Editing a nanobody against bacterial ribosomal protein uL24

The target is the large ribosomal subunit protein uL24: MQKIRRGDMVVILRGKDRGKKGKVLEVDPKTGRAKVEGLNLVKKHRRRTSKNPRPTIDSIPAPIPLSALALVSRKDGKGTRVRIEEKKDEQGRVRKVRVSVRTGEVFE

The starting binder is a 124-residue nanobody: QVQLVESVGGLVQPGDSLRLSCAASGPTVDDYNFAWFRQVPGKEREFVSHISFLDYPKYADSVEGRFTISRDSAKRTVYLQMNTLAPEDTAAYYCAADNDFEGVVDDPSSYPSWGQGTLVTVSS

The predicted pose of the binder on its target:
Amino acid sequence: MQKIRRGDMVVILRGKDRGKKGKVLEVDPKTGRAKVEGLNLVKKHRRRTSKNPRPTIDSIPAPIPLSALALVSRKDGKGTRVRIEEKKDEQGRVRKVRVSVRTGEVFE
Amino acid sequence: QVQLVESVGGLVQPGDSLRLSCAASGPTVDDYNFAWFRQVPGKEREFVSHISFLDYPKYADSVEGRFTISRDSAKRTVYLQMNTLAPEDTAAYYCAADNDFEGVVDDPSSYPSWGQGTLVTVSS
């Protein structure tokens, strides 16, 4: 149902990071937002633990609205819209795939 | 914006091979798509090859099967391996780059960044 999934390469369409690309780390369907590697970074203070014995400040991705993201075609490195198409497998079961409206590329 | 520097081209015989390189520098180079164009005096720049930042190659029909585009992300360098060169391949070759999420890959106007060009001459 979601057009953007974990593991997809996406480009941000607006804001301070407009034009930057990254891999989707997670999608929250309830809020309509996703975290993308390397984008919308915010600072978070890390407390001392046994694995991190000194306090640190980390840059972590904050959620981005799905409306601000587009899938990236691997063929040309450009953003693309997708349509959902139904396909039958060899057992006759219907599955949905995402298909680039510009390139015809199937995203799995 | 990235800066691009092509290797020195050359004078070669028909059937020879030549490899061009394009060194890229600047912020966010890893996000860029790269292309090679060529130009014969008095003609428009002609698309030769493109490689997306995800390493997918594309070629003009006239060079497919003879030329190979590649890149080495660690060296921030794009290569064009040109095999089976013919006199019609004689041109100034240009490296180009863009990181826009829109544009047409075989249109020179889609590229804000260009190298200085390097001459490749294939004698007859």

The site is rich in positive charge. Target strands supply V11, G19, K21, V72 and G77 to G79, while loops supply L13, R18 and R74 to D76. The nanobody reaches it with all three of its binding loops, CDR1, CDR2 and CDR3. Residues are numbered sequentially along each chain, without an antibody numbering scheme, and every edit is to the binder. All structures and binding outcomes here are computed predictions, and none comes from an experiment.

1. What does Y56P do in CDR2? It is predicted to be very harmful. Binder Y56 lies against target R74 and K75, and with proline no reliable complex is modelled. Proline offers those long side chains much less surface and restricts the backbone, either of which could matter. The starting design remains the best design so far.

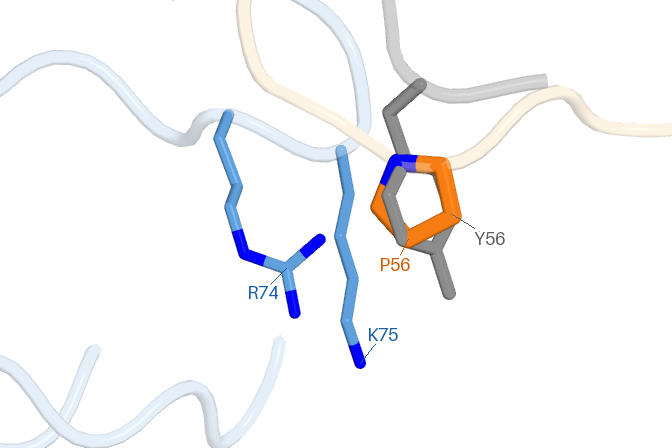
Y56P is laid onto the earlier pose beside target R74 and K75, with the old side chain gray, the new one orange and target residues blue. Here and below, any dashes link polar atoms that lie close in one sampled model; the text goes by what most predictions agree on, which may be fewer bonds.

2. How does L54Q, in the same loop, fare? Predicted affinity falls sharply. Binder L54 rests against target R74, whereas the glutamine variant has no dependable placement. Leucine probably suits the hydrocarbon stem of arginine better than a polar amide does.

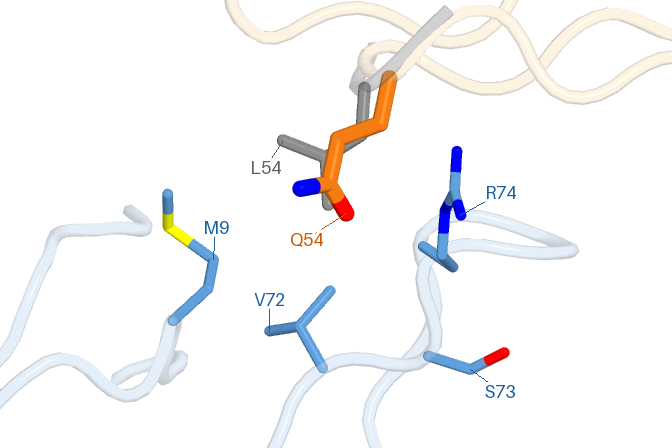
L54Q is shown with target M9, V72, S73 and R74.

3. What comes of Y56K+F101L, in CDR2 and CDR3? The pair is expected to reduce affinity greatly. Binder Y56 meets target R74 and K75, while F101 covers V11, L13, R18 and G19 and hydrogen-bonds to G79, backbone to backbone. The variant's pose is uncertain. Lysine could be repelled by its positive neighbours, but this design cannot separate the two edits.

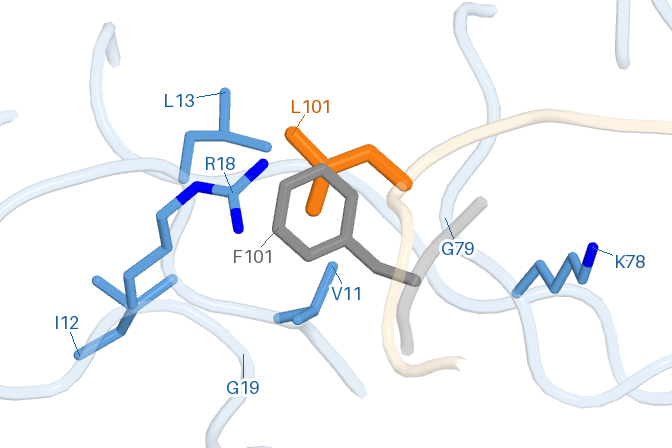
F101L is shown with target V11, L13, R18, G19 and G79.

4. What about F101K+V105R, both in CDR3? Predicted affinity is far lower, and no trustworthy pose emerges. Binder F101 covers the partly hydrophobic patch at target V11 and L13, and V105 only grazes D76. Two extra positive charges plausibly suit this basic site poorly, though either edit could be responsible.

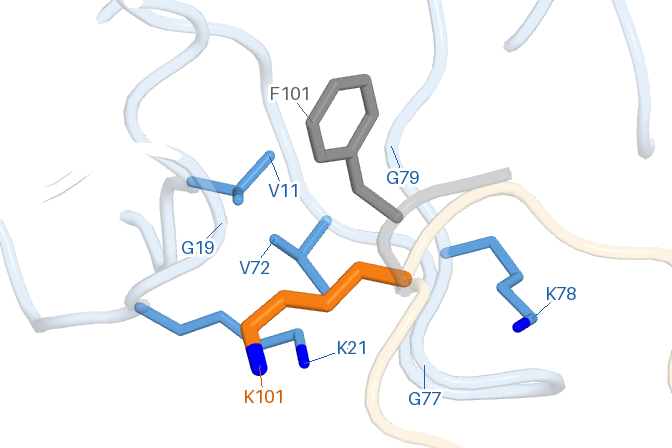
F101K is laid onto the earlier pose near target V11, G19, K21 and G79.

5. How does Y56D compare? It is predicted to be strongly harmful. An acid might seem a natural partner for target R74 and K75, yet no convincing complex forms in the model. Opposite charge apparently cannot replace the broad contact that tyrosine makes with them.

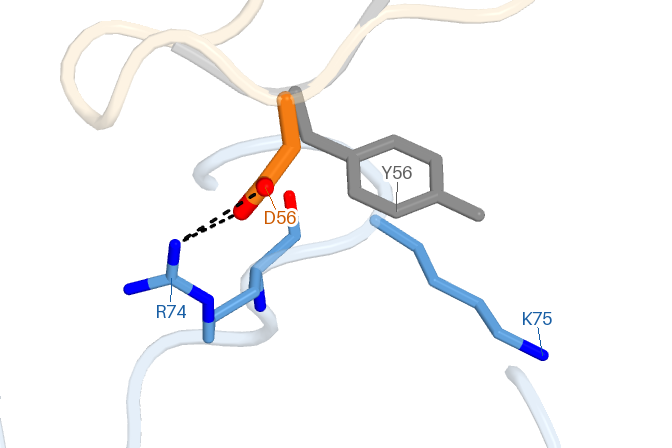
Y56D is shown beside target R74 and K75.

6. What happens with N33D in CDR1? Predicted affinity drops steeply, leaving the pose unresolved. Binder N33 hydrogen-bonds to the backbone of target D76. Aspartate has nearly the same shape, but lacks the amide donor and would put a negative charge near another acid, which may explain the loss.

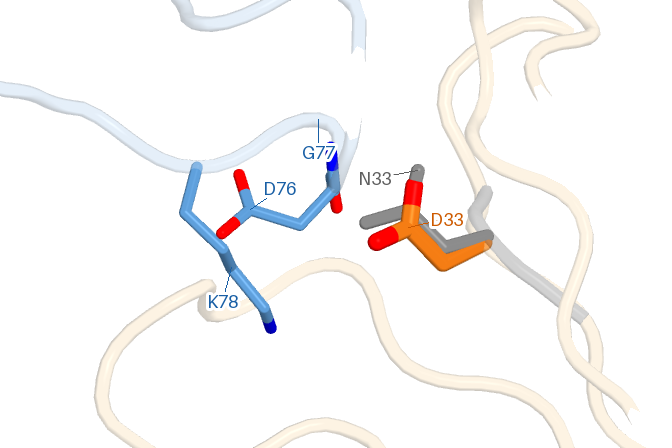
N33D is laid onto the earlier pose by target D76, G77 and K78.

7. What is the effect of F53I in CDR2? It is expected to reduce affinity by a wide margin. Binder F53 spans target M9, K21, V72 and G77, and with isoleucine the binder cannot be placed reliably. Hydrophobicity alone seems insufficient, perhaps because a smaller, branched side chain cannot cover what the flat ring does.

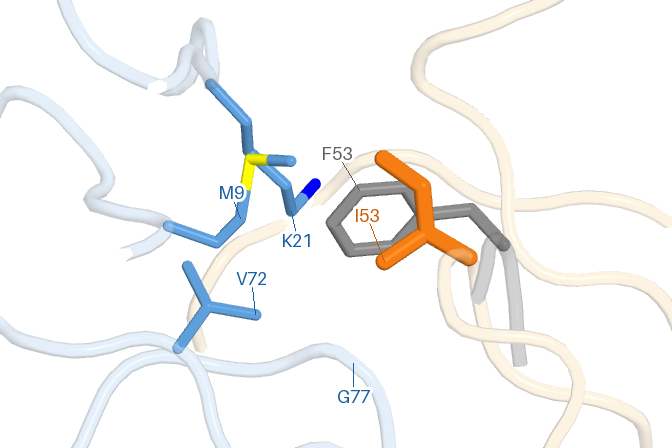
F53I is shown among target M9, K21, V72 and G77.

8. What follows from Y56F? Predicted affinity is much lower. The pose shifts, moving the ring from target R74 and K75 to R74, D76 and G77. Binder N33 loses its hydrogen bond to D76, and both it and H50 now lean on K78 instead. Binder S52 trades its bond to the R74 backbone for one to G77. Since the edit removes only a hydroxyl, that group seems to matter, although tyrosine's contacts do not show why.

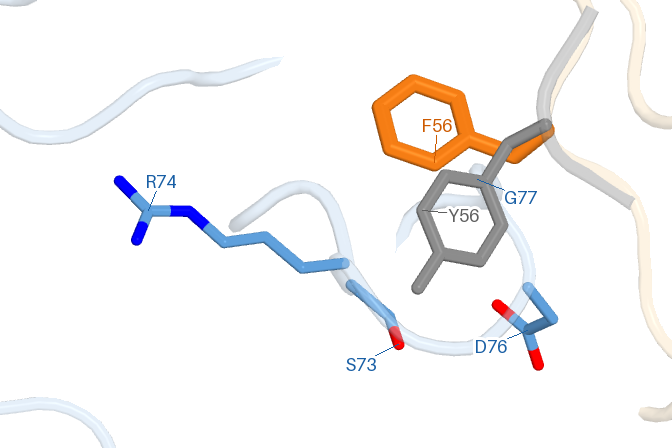
Y56F is shown near target R74, D76 and G77, with the old binder laid onto the new pose.

9. How does D98Y in CDR3 turn out? It is predicted to be very harmful. Binder D98 forms a salt bridge with target K78, and the tyrosine variant yields no credible pose. A bulky neutral ring cannot provide that charge pairing, which is the likely cost.

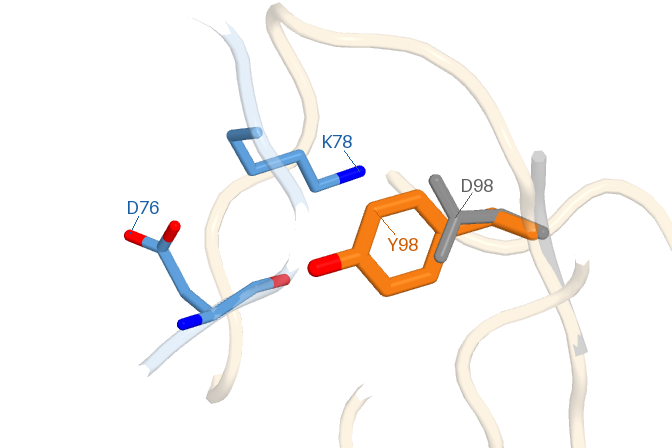
D98Y is laid onto the earlier pose beside target D76 and K78.

10. What does D31G+N33K do in CDR1? Predicted affinity falls a long way, and the binding arrangement is uncertain. Beforehand, the backbone of binder D31 bonds to target K21, and N33 bonds to D76. Glycine may loosen the loop, and lysine brings positive charge near target K78, but their effects cannot be told apart.

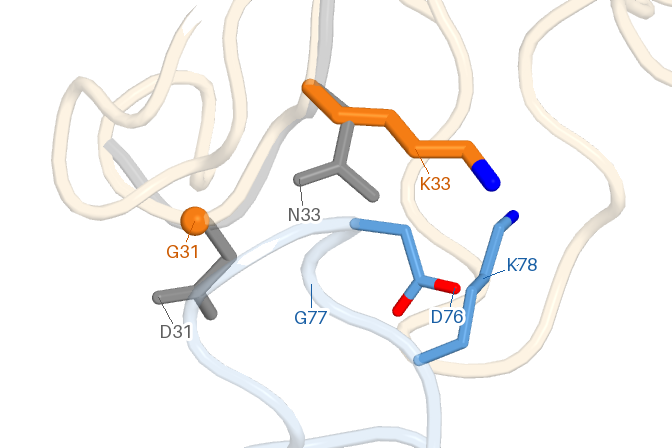
D31G+N33K is laid onto the earlier pose near target D76, G77 and K78.

11. And S52H+D98Q, in CDR2 and CDR3? Together they are expected to reduce affinity severely. Binder S52 sits against target D76 and hydrogen-bonds to the R74 backbone, while D98 pairs with K78. The variant has no reliable pose. Histidine may crowd the target loop and glutamine cannot form a salt bridge, so both are suspects.

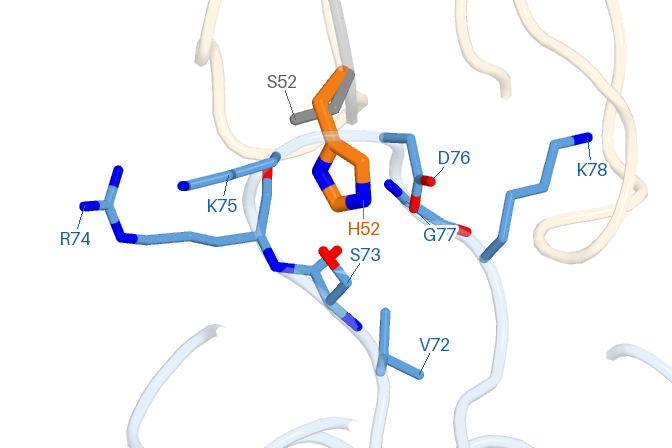
S52H is laid onto the earlier pose along target V72 to K78.

12. Where does Y56F+G103A lead? Predicted affinity is far lower, with no well-defined complex. Binder Y56 lies along target R74 and K75, while G103 in CDR3 just brushes K78. Y56F alone already carries a large predicted penalty, so this says little about alanine beyond its failure to compensate.

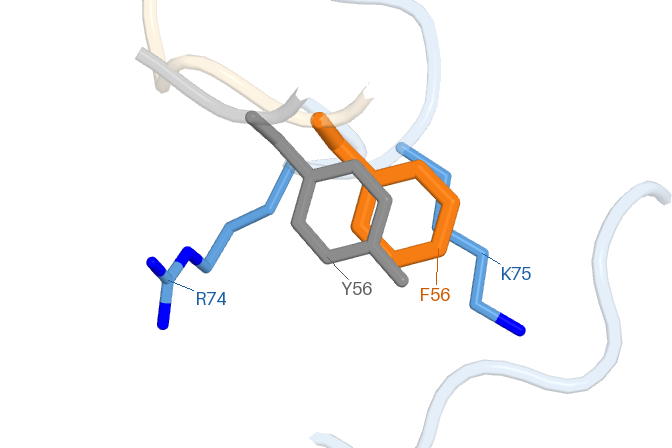
Y56F is shown beside target R74 and K75.

13. What results from N33Y+G103W? The combination is predicted to be highly harmful. It replaces the binder asparagine that bonds to target D76 and the glycine at the edge of K78, and no dependable pose remains. Two large rings may not fit around this stretch, though neither is tested alone.

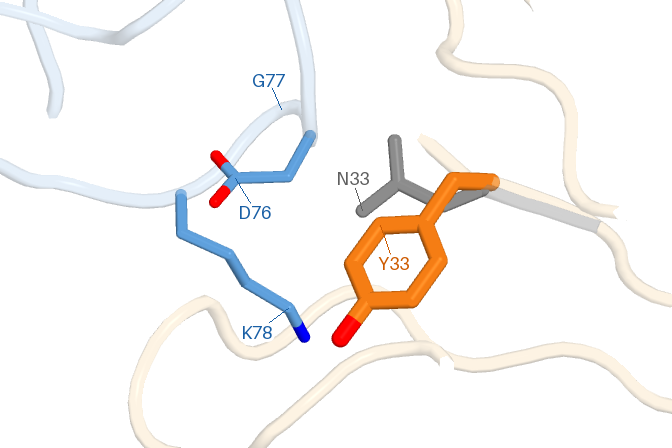
N33Y is laid onto the earlier pose by target D76, G77 and K78.

14. What does F101L do by itself? Predicted affinity rises. Leucine keeps the ring's contacts with target V11, L13, R18 and G19, although the backbone hydrogen bond to G79 is no longer seen. A smaller hydrophobic side chain may fit more comfortably, but the contacts do not explain the gain. The result also points to Y56K as the likely problem in design 3. F101L is carried forward, making this the best design so far.

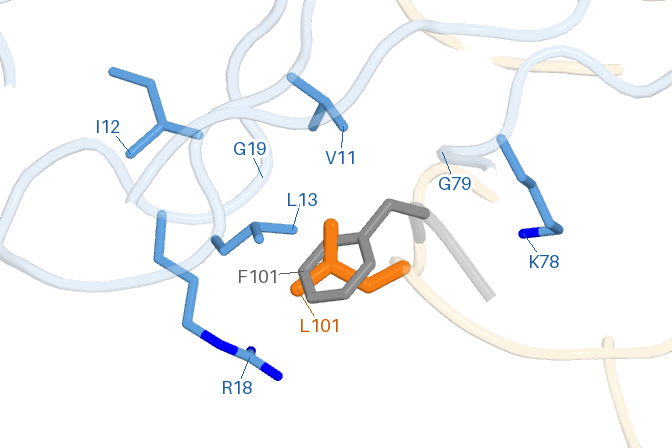
F101L is shown with target V11, L13, R18, G19 and G79.

15. How does N33S fare when added to F101L? Predicted affinity falls sharply, and the binder's position becomes uncertain. Serine is polar but shorter than asparagine, so it may be unable to reach the backbone of target D76 in the existing arrangement.

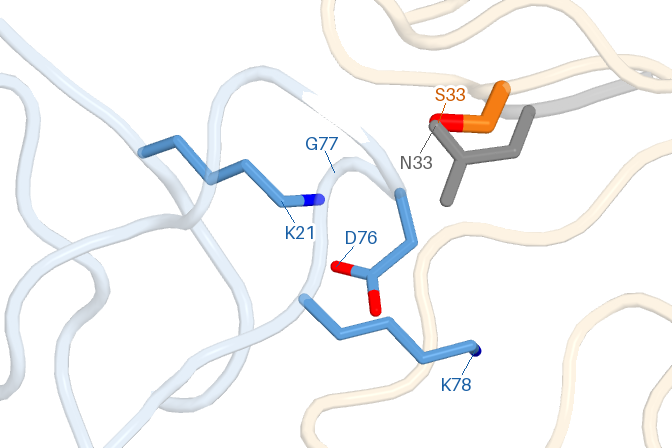
N33S is shown near target K21, D76, G77 and K78.

16. What changes with D31L in CDR1? It is expected to reduce affinity. Leucine keeps the backbone hydrogen bond to target K21 and adds contacts with M9, G22 and K23. However, binder D100 loses its backbone bond to K78, and L101 loses touch with L13. Those CDR3 losses, perhaps along with the missing negative charge, seem to outweigh the new contacts.

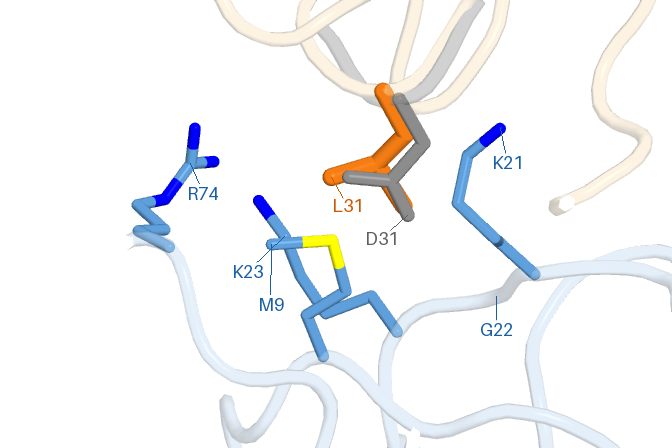
D31L is shown near target M9, K21, G22 and K23, with the old binder laid onto the new pose.

17. What about S52F+Y56F, both in CDR2? Predicted affinity is much lower than for the best design so far, and no convincing pose is found. The edits remove the binder serine's hydrogen bond to target R74 and alter the ring lying against R74 and K75. Added bulk at 52 may crowd the loop, but Y56F could account for the drop by itself.

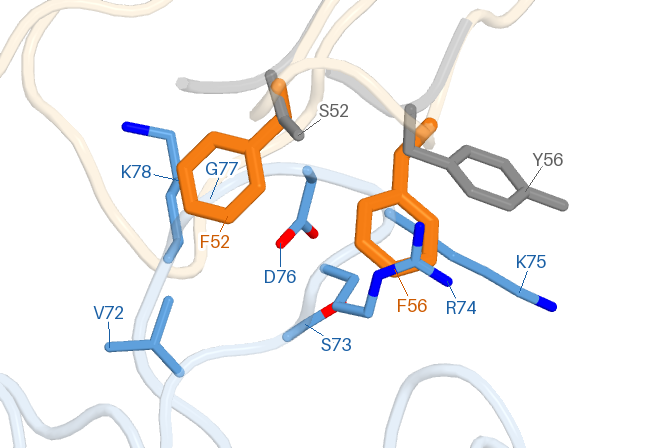
S52F+Y56F is laid onto the earlier pose along target V72 to K78.

18. How does D100Y in CDR3 come out? It is predicted to be harmful. The backbone of binder D100 hydrogen-bonds to target K78, whereas tyrosine makes only glancing contact there. A side-chain edit can evidently disturb a backbone bond, possibly by changing how the loop sits.

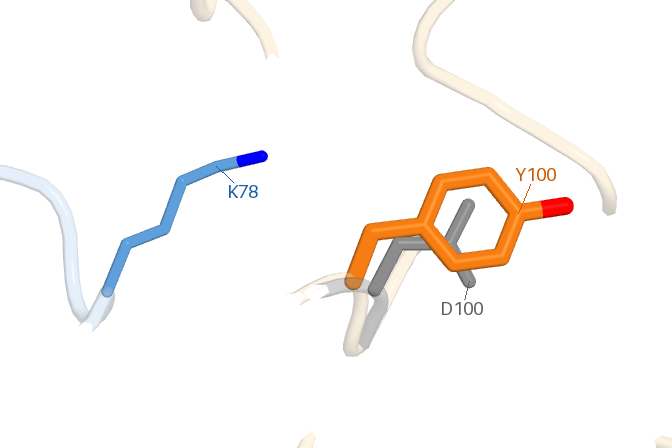
D100Y is shown beside target K78.

19. What does N33S+E102M do, across CDR1 and CDR3? Predicted affinity is higher, and the pose shifts. Binder E102 had a backbone bond to target K78, while M102 lies across L13, G79, T80 and R81 and bonds through its backbone to target R102. Binder S33 gives up the D76 bond and only skims K78. Binder D31 exchanges its K21 bond for a salt bridge with R18, S52 bonds to G77 instead of R74, and H50 leaves D76. Because N33S alone is predicted to be very harmful, methionine's flexible hydrophobic chain probably supports the new arrangement, but E102M is never tested alone. Both edits are kept.

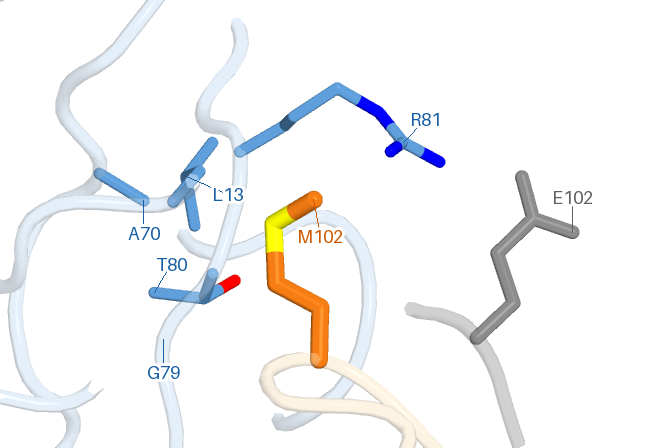
E102M is shown with target L13, G79, T80 and R81, with the old binder laid onto the new pose.

The best design overall carries N33S+F101L+E102M, with a confidently modelled interface and far higher predicted affinity than the start: QVQLVESVGGLVQPGDSLRLSCAASGPTVDDYSFAWFRQVPGKEREFVSHISFLDYPKYADSVEGRFTISRDSAKRTVYLQMNTLAPEDTAAYYCAADNDLMGVVDDPSSYPSWGQGTLVTVSS

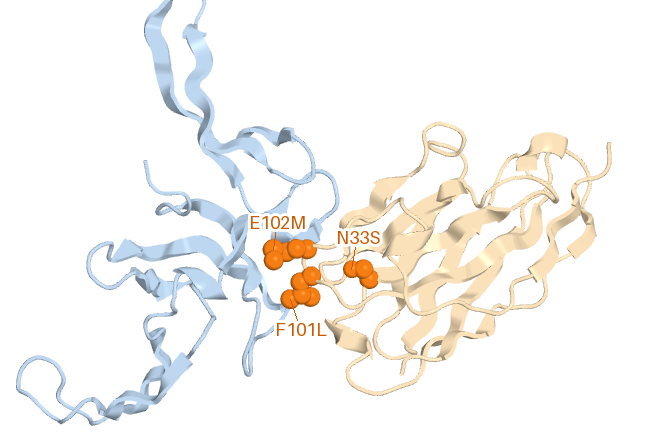
The whole final complex has the target in pale blue, the binder in pale orange and the side chains of N33S+F101L+E102M as orange spheres.

For this target, the predictions favor hydrophobic CDR3 side chains around target L13. Binder L101 covers L13, R18 and G19 and regains the backbone bond to G79, with M102 extending the contact to T80 and R81. Alongside them, binder V104 meets target R102, and V105 meets D76 and K78.

In CDR2, they favor a small hydrogen-bonding serine at 52 against target G77, phenylalanine at 53 over V11, G19 and K78, leucine at 54 against K21 and V72, and tyrosine at 56 along V72, R74 and G77. They also favor acids where there is a direct partner, with binder D31 pairing with target R18 and D98 with K78, and retaining D100, whose backbone bonds to K78.

The predictions argue against replacing Y56, even with phenylalanine, against losing the ring at 53, and against a polar amide at 54. Added positive charge and extra bulk at 33, 52 or 103 also look unfavorable, though those appear only in paired edits. Position 33 depends on its context: the predictions favor asparagine in the starting pose, and accept serine only in the company of M102.